The target is a peptidase domain protein from Methanomicrobiaceae.

Target sequence: MITCTASAQIIEEKNGYIVRSGYDVEEETGVLSMNSLASSLYSIRQGDINYHSNYVSSGKTLITYDVDWGDSDNDLGLQVVTPDGTYLGYYHDSIDGSTDGRIYLEISNPGDLSSGSWKGRVRGYSVSGTEYYDWEVIAA

Starting minibinder sequence: SEKEKRLREARLRLRRALQEGTASKEELRRMVREVREAFEEALEEHRHVARFVEIARLYVGNVLKEAEAYLAAN

Computed backbone of the complex, before any changes:
């Protein structure tokens, strides 16, 4: 991997939302008030869609999604649906040019994020047998 | 990075063991130590990336709190 792991790349902009793959070092805003909204392991098979929903309270400026199955041989996708109905994705682990079995997103907008139910949909695009992924969601 | 990958693998192994509930207390304690050691190594490598540090603390903290609760109950 080239040295861009310390610099997030914008992979989509839609309805004011900015979706980045990676960490933005220039946004060292000190210690953020971070809430873990989800931290669980799930299973998925070929063609399945697992539906996740996490409530984001008002005043948050960033939500992160980390979908980690650790195996570059399977292809999972993540779609995020915001409380105001914006569809983001589907994203795959290839979004940064490297298939490492992990989707990591940072999503923000110019103001505070929409408070409410943020939906995450994990889809088994190409899965041999049963795959397991770690589902970590943080709002800050 | 190799240290980040090792942390991911250690964390996932511990999470799976907790979900299955078949590991002995000693095995779980060993897995907890592995996660902590891998976390310290990854943290040293990335300690100047503030967002990574804070997010990683939450990820590791979540699985360790679960493991400690399981060990206390069994």
């Amino acid at each position: 991997m080239i040295t861009c792991t310390a610099s997030a790349q914008i992979i989509e902009e839609k309805n004011g939302y900015i979706v980045r793959s990676g960490y933005d070092v220039e946004e060292e805003t000190g210690v953020l008030s971070m809430n873990s909204l989800a931290s669980s392991l799930y299973s998925i098979r070929q063609g399945d869609i697992n539906y996740h929903s996490n409530y984001v309270s008002s005043g948050k400026t960033l939500i992160t999604y980390d979908v980690d199955w650790g195996d570059s041989d399977n292809d999972l996708g993540l779609q995020v649906v915001t409380p105001d109905g914006t569809y983001l994705g589907y994203y795959h682990d290839s979004i940064d040019g490297s298939t490492d079995g992990r989707i990591y997103l940072e999503i923000s907008n110019p103001g505070d994020l929409s408070s409410g139910s943020w939906k995450g949909r994990v889809r088994g695009y190409s899965v041999s047998g049963t795959e397991y992924y770690d589902w970590e969601v943080i709002a800050a | 990075s190799e240290k980040e990958k090792r942390l991911r693998e250690a964390r996932l192994r511990l999470r799976r063991a907790l979900q299955e509930g078949t590991a002995s207390k000693e095995e779980l304690r060993r897995m907890v130590r592995e996660v902590r050691e891998a976390f310290e190594e990854a943290l040293e490598e990335h300690r100047h990336v503030a967002r990574f540090v804070e997010i990683a603390r939450l990820y590791v903290g979540n699985v360790l709190k679960e493991a400690e609760a399981y060990l206390a109950a069994n």

All structures and effects on binding described here are computed, so they are plausible estimates and not measurements.

With Gln19 changed to His in helix 1 of the binder, predicted binding is far better than for the starting design. Gln19 rests against target Leu41, and the histidine keeps that contact while also reaching target Tyr132. Its flat ring probably suits this aliphatic and aromatic patch better than a flexible amide does. Nearby, binder Arg16 gains a salt bridge to target Glu131 and a hydrogen bond to the backbone of target Trp69. This mutant becomes the incumbent, the design on which further substitutions are made.

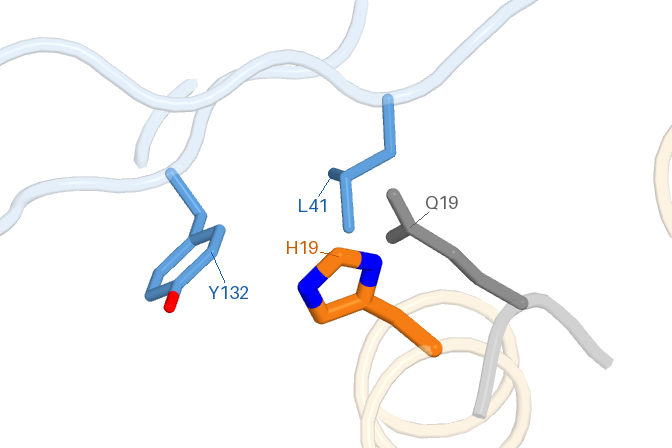
Gln19 to His beside target Leu41 and Tyr132, with the old side chain in gray, the new one in orange and target residues in blue. These views use one predicted model apiece and draw its polar contacts as dashes; the discussion ignores those that don't recur across predictions.

The predicted outcome of Glu54 to Gln, in helix 3, is an improvement over the incumbent. Glu54 touches only Met34 of the target, whereas the glutamine also contacts target Val31 and hydrogen bonds to the backbone of target Leu32. An amide can donate a hydrogen bond and is cheaper to bury than a carboxylate, either of which may help. The substitution is carried forward.

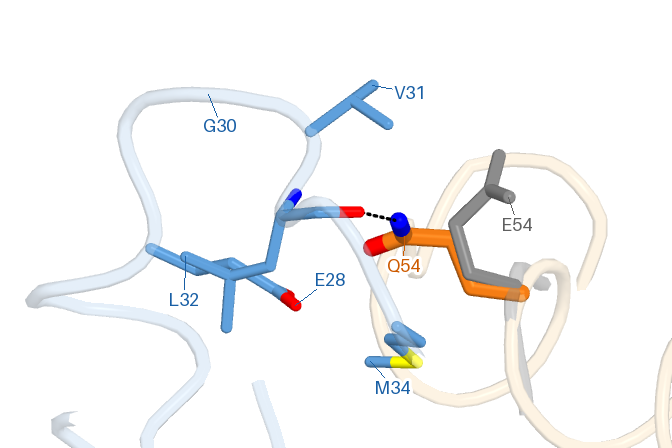
Glu54 to Gln, with target Val31, Leu32 and Met34.

For the Arg11 to His mutant, computed affinity falls sharply. In the incumbent, this helix 1 arginine forms a salt bridge with target Asp134. The mutant cannot be placed reliably on the target, so its contacts are unknown, but a shorter, mostly neutral histidine would be a poor partner for that carboxylate. Arg11 is retained.

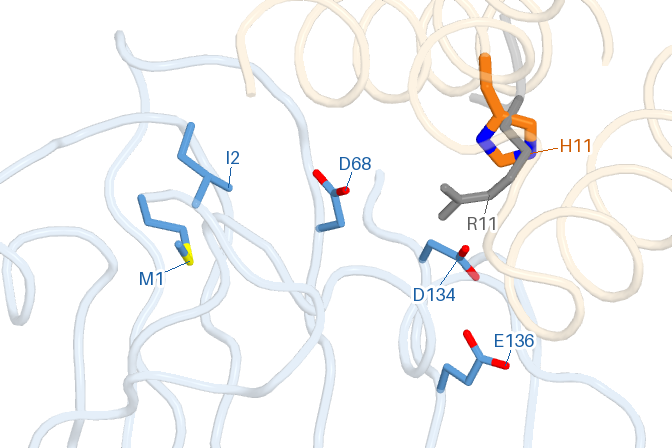
Arg11 to His, with target Asp68, Asp134 and Glu136.

Judged by the predictions, Arg8 to His in helix 1 is a large loss for binding. Arg8 forms salt bridges with target Asp68 and Asp100 and hydrogen bonds to the backbone of the latter. Histidine hydrogen bonds to target Asp68 and Arg102 instead, and binder Tyr59 loses its hydrogen bond to target Asp66. The missing charge pairs probably outweigh the new ones that binder Arg11 makes with target Asp66 and Glu136. The incumbent stands.

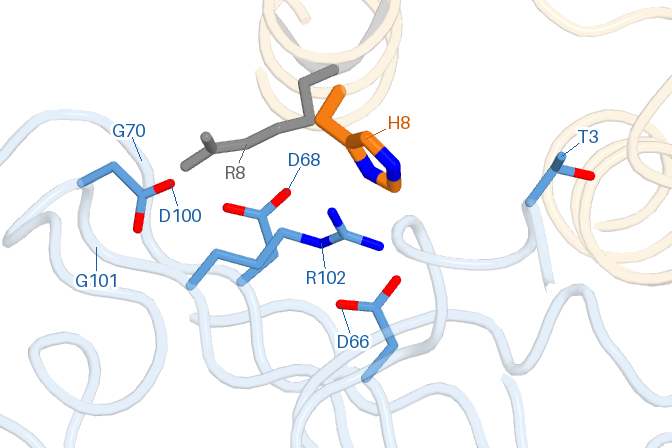
Arg8 to His, with target Asp68, Asp100 and Arg102.

The Ala56 to Ser form of the binder is expected to hold the target less tightly. Neither side chain at this helix 3 position makes a lasting contact with the target. Elsewhere, binder Arg11 comes close to the like charge of target Arg102, and binder Arg15 no longer packs against target Asp134. The contacts offer no direct explanation, although serine generally favors a helix less than alanine does. Ala56 is kept.

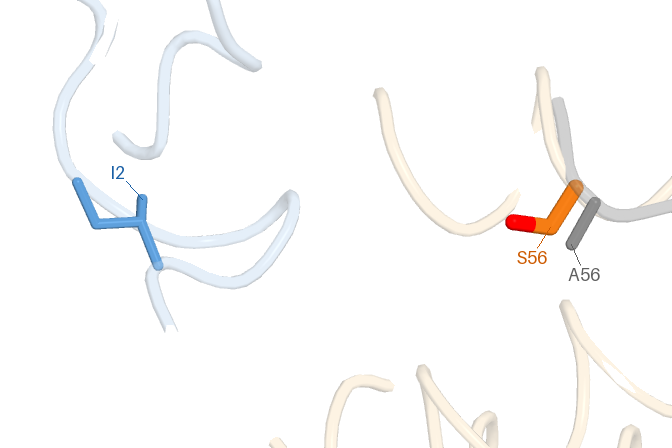
Ala56 to Ser, with target Ile2.

Arg15 to Lys, in helix 1, is predicted to leave binding about the same. Lysine preserves the hydrogen bond to target Ser39 and the salt bridges to target Asp134 and Glu136, while giving up contact with target Ser40 and Leu41. A positive charge that reaches the acidic pair thus appears to matter more than the larger surface of arginine. The incumbent is unchanged.

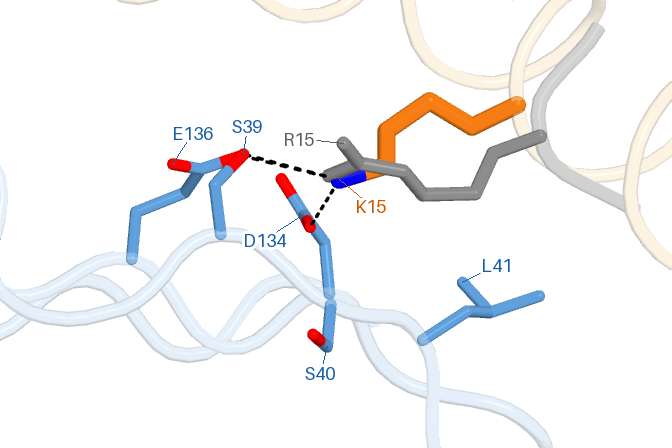
Arg15 to Lys, with target Ser39, Ser40, Leu41, Asp134 and Glu136.

With Arg16 changed to Glu in helix 1, modelled binding is worse. The arginine's bonds to the target, at Glu131 and the Trp69 backbone, are lost, and glutamate only grazes target Leu41 and Tyr132. One plausible cause of the decline is the introduction of a negative charge near target Glu131, on an already acidic surface. The substitution is dropped.

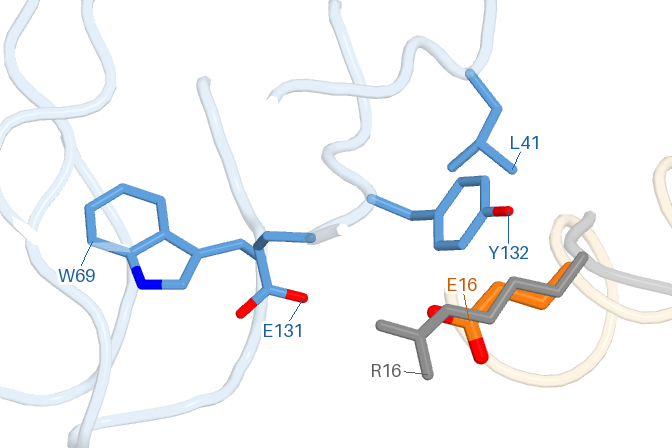
Arg16 to Glu, with target Leu41, Trp69, Glu131 and Tyr132.

The computed effect of Arg51 to Phe, in helix 3, is a large loss in engagement of the target. Arg51 lies against target Tyr23 and forms a salt bridge with target Glu106. No dependable bound arrangement emerges for the mutant. A phenyl ring could in principle pack with the tyrosine but cannot pair with the glutamate, which suggests that the charge is important here. Arg51 stays.

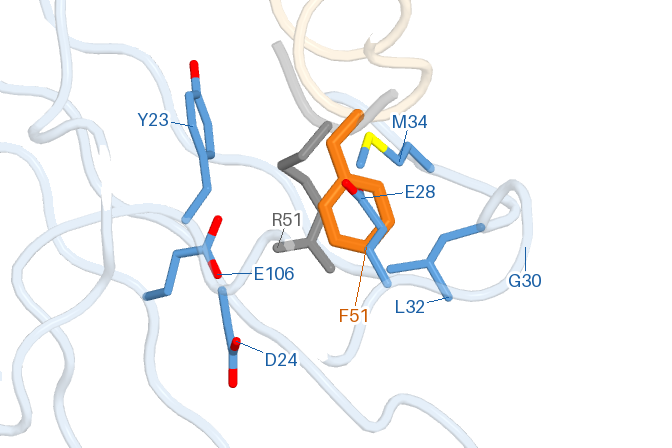
Arg51 to Phe, overlaid on the earlier design's pose, with target Tyr23, Met34 and Glu106.

For the Leu58 to Ile mutant, predicted affinity increases. Both side chains sit in helix 3 against target Met34 and Ile138, so the partners alone do not account for the gain. Isoleucine branches closer to the backbone and may fit this hydrophobic patch more snugly. New contacts elsewhere may also contribute, as binder Leu12 meets target Asp68 and binder Asn62 hydrogen bonds to target Glu136. This mutant becomes the incumbent.

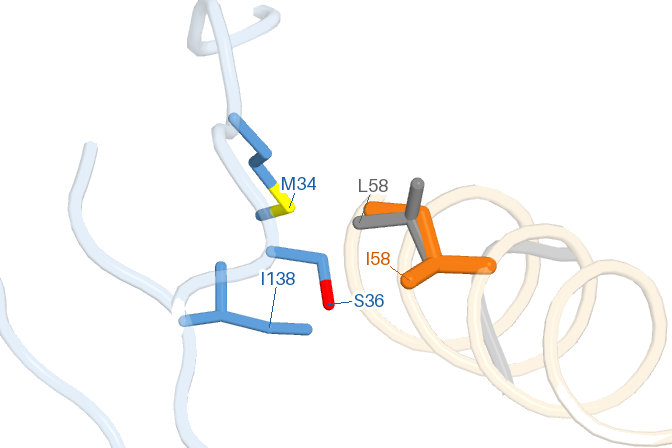
Leu58 to Ile, with target Met34, Ser36 and Ile138.

Taken together, Arg11 to Lys in helix 1 and His46 to Asn in a loop amount to a predicted gain for binding. Lysine pairs with both Asp134 and Glu136 of the target, where the incumbent's arginine pairs only with the first. His46 rests on target Cys4, which the asparagine scarcely reaches. Binder Glu4 gains bonds to target Tyr23 and Arg102, binder Leu12 shifts from target Asp68 to Trp69, and binder Gln54 loses its hydrogen bond to the target backbone. Better charge pairing is a reasonable explanation, but neither substitution can be credited alone. Both are carried forward.

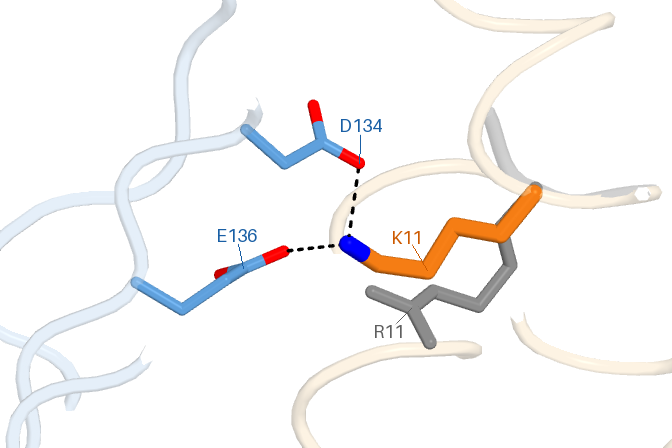
Arg11 to Lys, with target Asp134 and Glu136.

The Phe52 to Tyr form is expected to hold the target about as tightly as the incumbent. In helix 3, either ring lies against target Tyr23, and tyrosine also touches target Thr5. The shared aromatic contact seems to be what counts, with little added by the hydroxyl. Phe52 is retained.

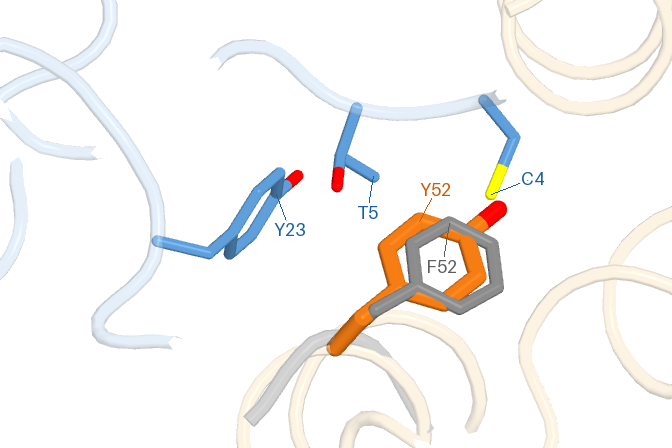
Phe52 to Tyr, with target Cys4, Thr5 and Tyr23.

Arg16 to Tyr is predicted to make little difference to binding. The salt bridge to target Glu131 and the hydrogen bond to the backbone of target Trp69 give way to packing against target Tyr132. These polar bonds are apparently replaceable, which supports the view that glutamate is penalized here for its charge or its poor packing. The incumbent stands.

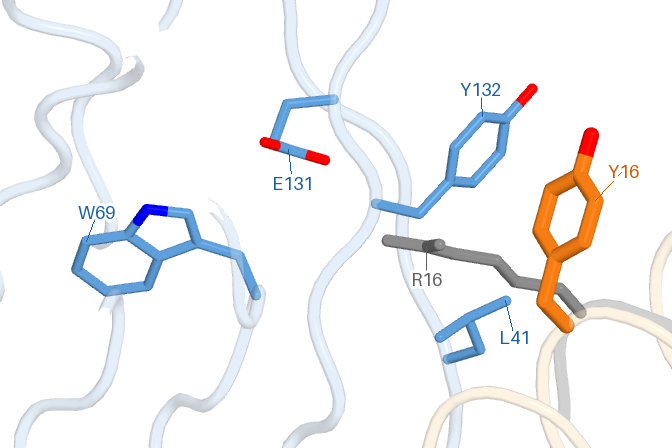
Arg16 to Tyr, with target Leu41, Trp69, Glu131 and Tyr132.

With Arg8 changed to Leu in helix 1 and Asn62 to Glu in helix 3, predicted binding is far worse. The mutant's position on the target is uncertain. Leucine cannot reproduce the arginine's salt bridges to target Asp68 and Asp100, and glutamate puts a charge where a neutral amide hydrogen bonds to target Ser36 and Ser39. The result is consistent with that of Arg8 to His, although the shares of the two substitutions cannot be separated. Neither is kept.

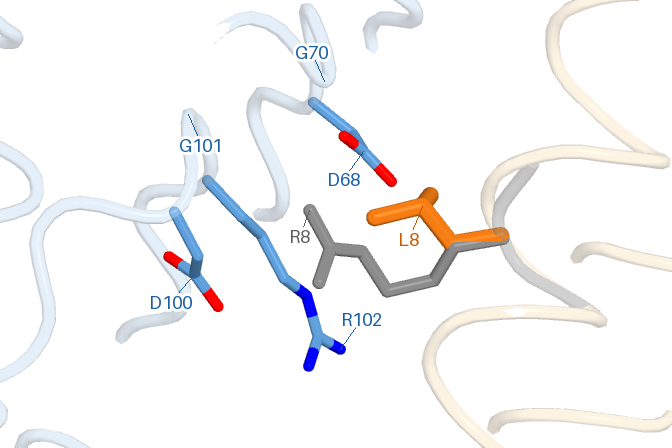
Arg8 to Leu, overlaid on the earlier design's pose, with target Asp68, Asp100 and Arg102.

For the Arg16 to Leu mutant, computed affinity is roughly maintained. Like tyrosine, leucine trades the bonds to target Trp69 and Glu131 for contact with target Tyr132. The position therefore seems to need neither a positive charge nor an aromatic ring, and of the replacements tried only the acidic one does harm. Arg16 remains in the incumbent.

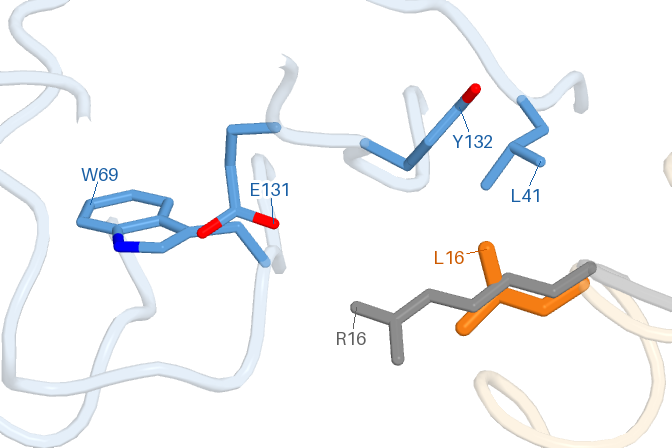
Arg16 to Leu, with target Leu41, Trp69, Glu131 and Tyr132.

The predicted outcome of Leu12 to Arg, in helix 1, is essentially no change. Leucine contacts target Trp69, to which arginine adds packing against target Asp68 and Gly70 and a salt bridge with that aspartate. Binder Arg15, however, loses its packing and salt bridge with target Asp134, so one charge pair may simply offset another. The substitution is not adopted.

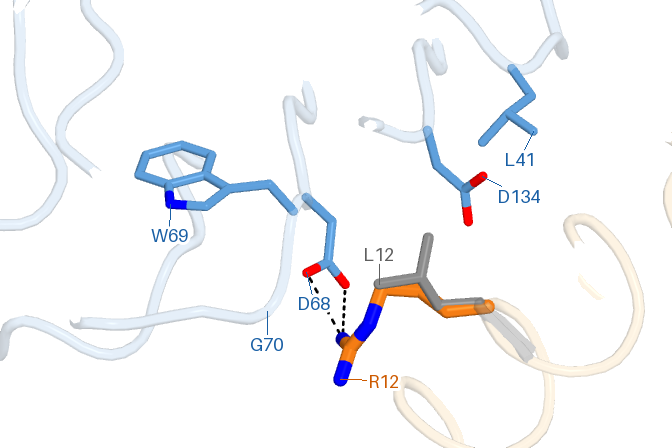
Leu12 to Arg, with target Asp68, Trp69, Gly70 and Asp134.

On the computed evidence, Leu12 to Val in helix 1 combined with Glu45 to Leu in helix 2 is a large loss for binding. In the incumbent, Leu12 touches target Trp69 and Glu45 has no persistent partner on the target. The mutant yields no trustworthy complex for comparison. Valine is shorter and less suited to a helix, and replacing glutamate with leucine could disturb the binder's own fold, but the cause is unresolved. Both substitutions are discarded.

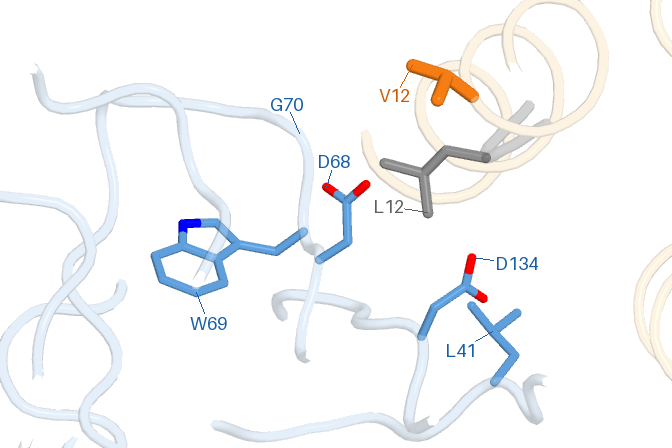
Leu12 to Val, with target Leu41, Asp68 and Trp69.

The Ile55 to Glu form is expected to hold the target far less tightly. Ile55 projects from helix 3 into a cluster formed by target Tyr23, Met34, Tyr104 and Ile138. The mutant has no well-defined binding mode, probably because burying a carboxylate among these largely nonpolar side chains is costly. Ile55 is retained.

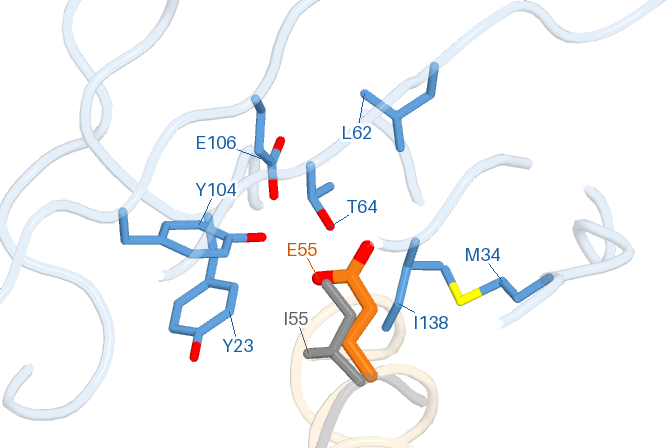
Ile55 to Glu, overlaid on the earlier design's pose, with target Tyr23, Met34, Tyr104 and Ile138.

Phe39 to Leu, in helix 2, is predicted to leave binding much as it is. Neither residue is in steady contact with the target, and the exchange of one hydrophobic side chain for another appears to be tolerated. Contacts gained elsewhere, including a hydrogen bond from binder Asn46 to target Thr5, bring no clear benefit. The incumbent is unchanged.

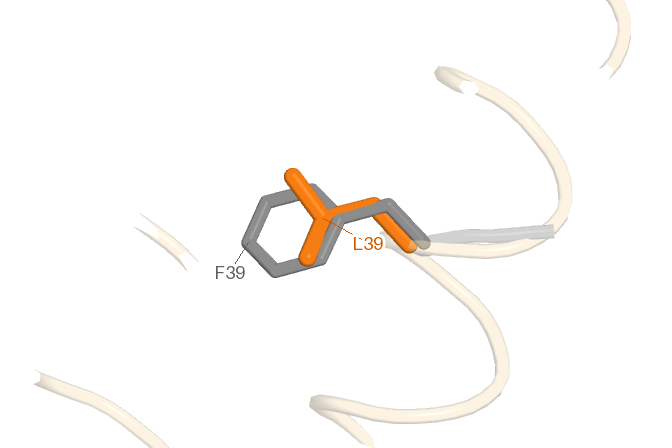
Phe39 to Leu, with no target residue close enough to be drawn.

With Tyr59 changed to Asp in helix 3, modelled binding is worse. The tyrosine lies across target Asp66, Glu136 and Ile138 and hydrogen bonds to the first of these. Aspartate keeps only the packing with target Glu136 and brings its negative charge close to both carboxylates, so lost surface and repulsion probably act together. Binder Glu4 also loses its bonds to target Tyr23 and Arg102, and binder Lys11 its salt bridge to target Asp134. Tyr59 is kept.

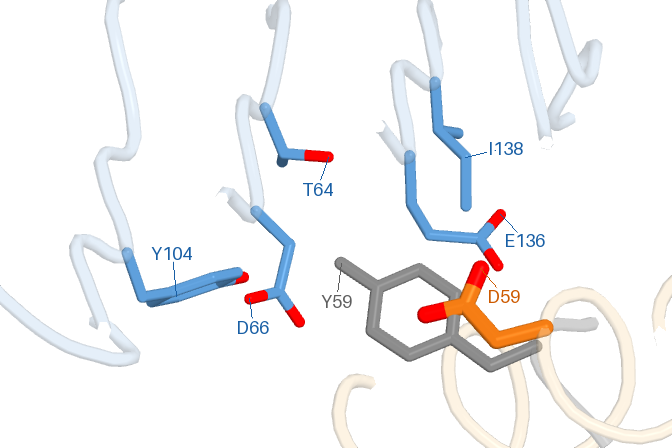
Tyr59 to Asp, with target Asp66, Glu136 and Ile138.

The best design overall carries Arg11 to Lys, Gln19 to His, His46 to Asn, Glu54 to Gln and Leu58 to Ile. It is predicted to bind far better than the starting design, and its interface is modelled with confidence.

Final sequence: SEKEKRLREAKLRLRRALHEGTASKEELRRMVREVREAFEEALEENRHVARFVQIARIYVGNVLKEAEAYLAAN

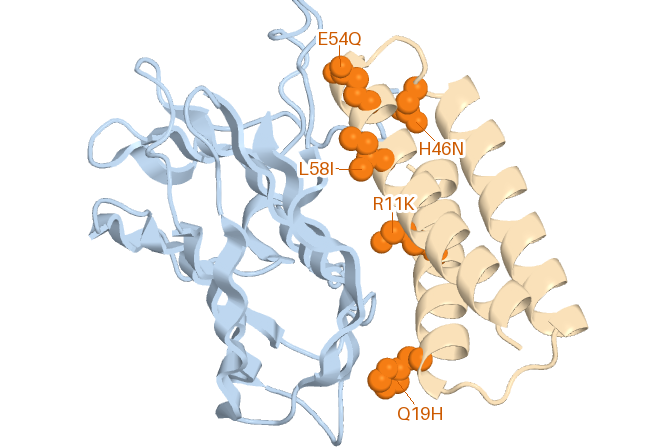
The whole final complex, with the target in pale blue, the binder in pale orange and the side chains that differ from the start as orange spheres.

For this target, the predictions favor a binder whose helix 1 presents positive charge to an acidic surface. They favor arginine at binder position 8, facing target Asp68 and Asp100, and long basic side chains at positions 11 and 15, facing target Asp134 and Glu136. Arginine and lysine serve about equally at 15, while the advantage of lysine at 11 is seen only alongside asparagine at 46. Histidine is strongly preferred to glutamine at position 19, against target Leu41 and Tyr132. Position 16 accepts arginine, tyrosine or leucine, and position 12 accepts leucine or arginine.

On helix 3, the predictions favor a hydrophobic center with polar edges. Isoleucines at binder positions 55 and 58 cover target Met34 and Ile138, phenylalanine or tyrosine at 52 meets target Tyr23, and tyrosine at 59 both packs against target Asp66 and hydrogen bonds to it. Around them, arginine at 51 pairs with target Glu27 and Glu106, and glutamine is preferred to glutamate at 54. Asparagine at 62 bonds to target Ser36 and Ser39, although its contribution is not isolated.

The predictions disfavor acidic side chains at binder positions 16, 55 and 59, histidine in place of the basic residues at 8 and 11, phenylalanine at 51 and serine at 56. They also disfavor leucine at 8 combined with glutamate at 62, and valine at 12 combined with leucine at 45. In general, they favor keeping the binder's positive charges paired with the target's carboxylates, and keeping negative charge away from both its acidic and its hydrophobic patches.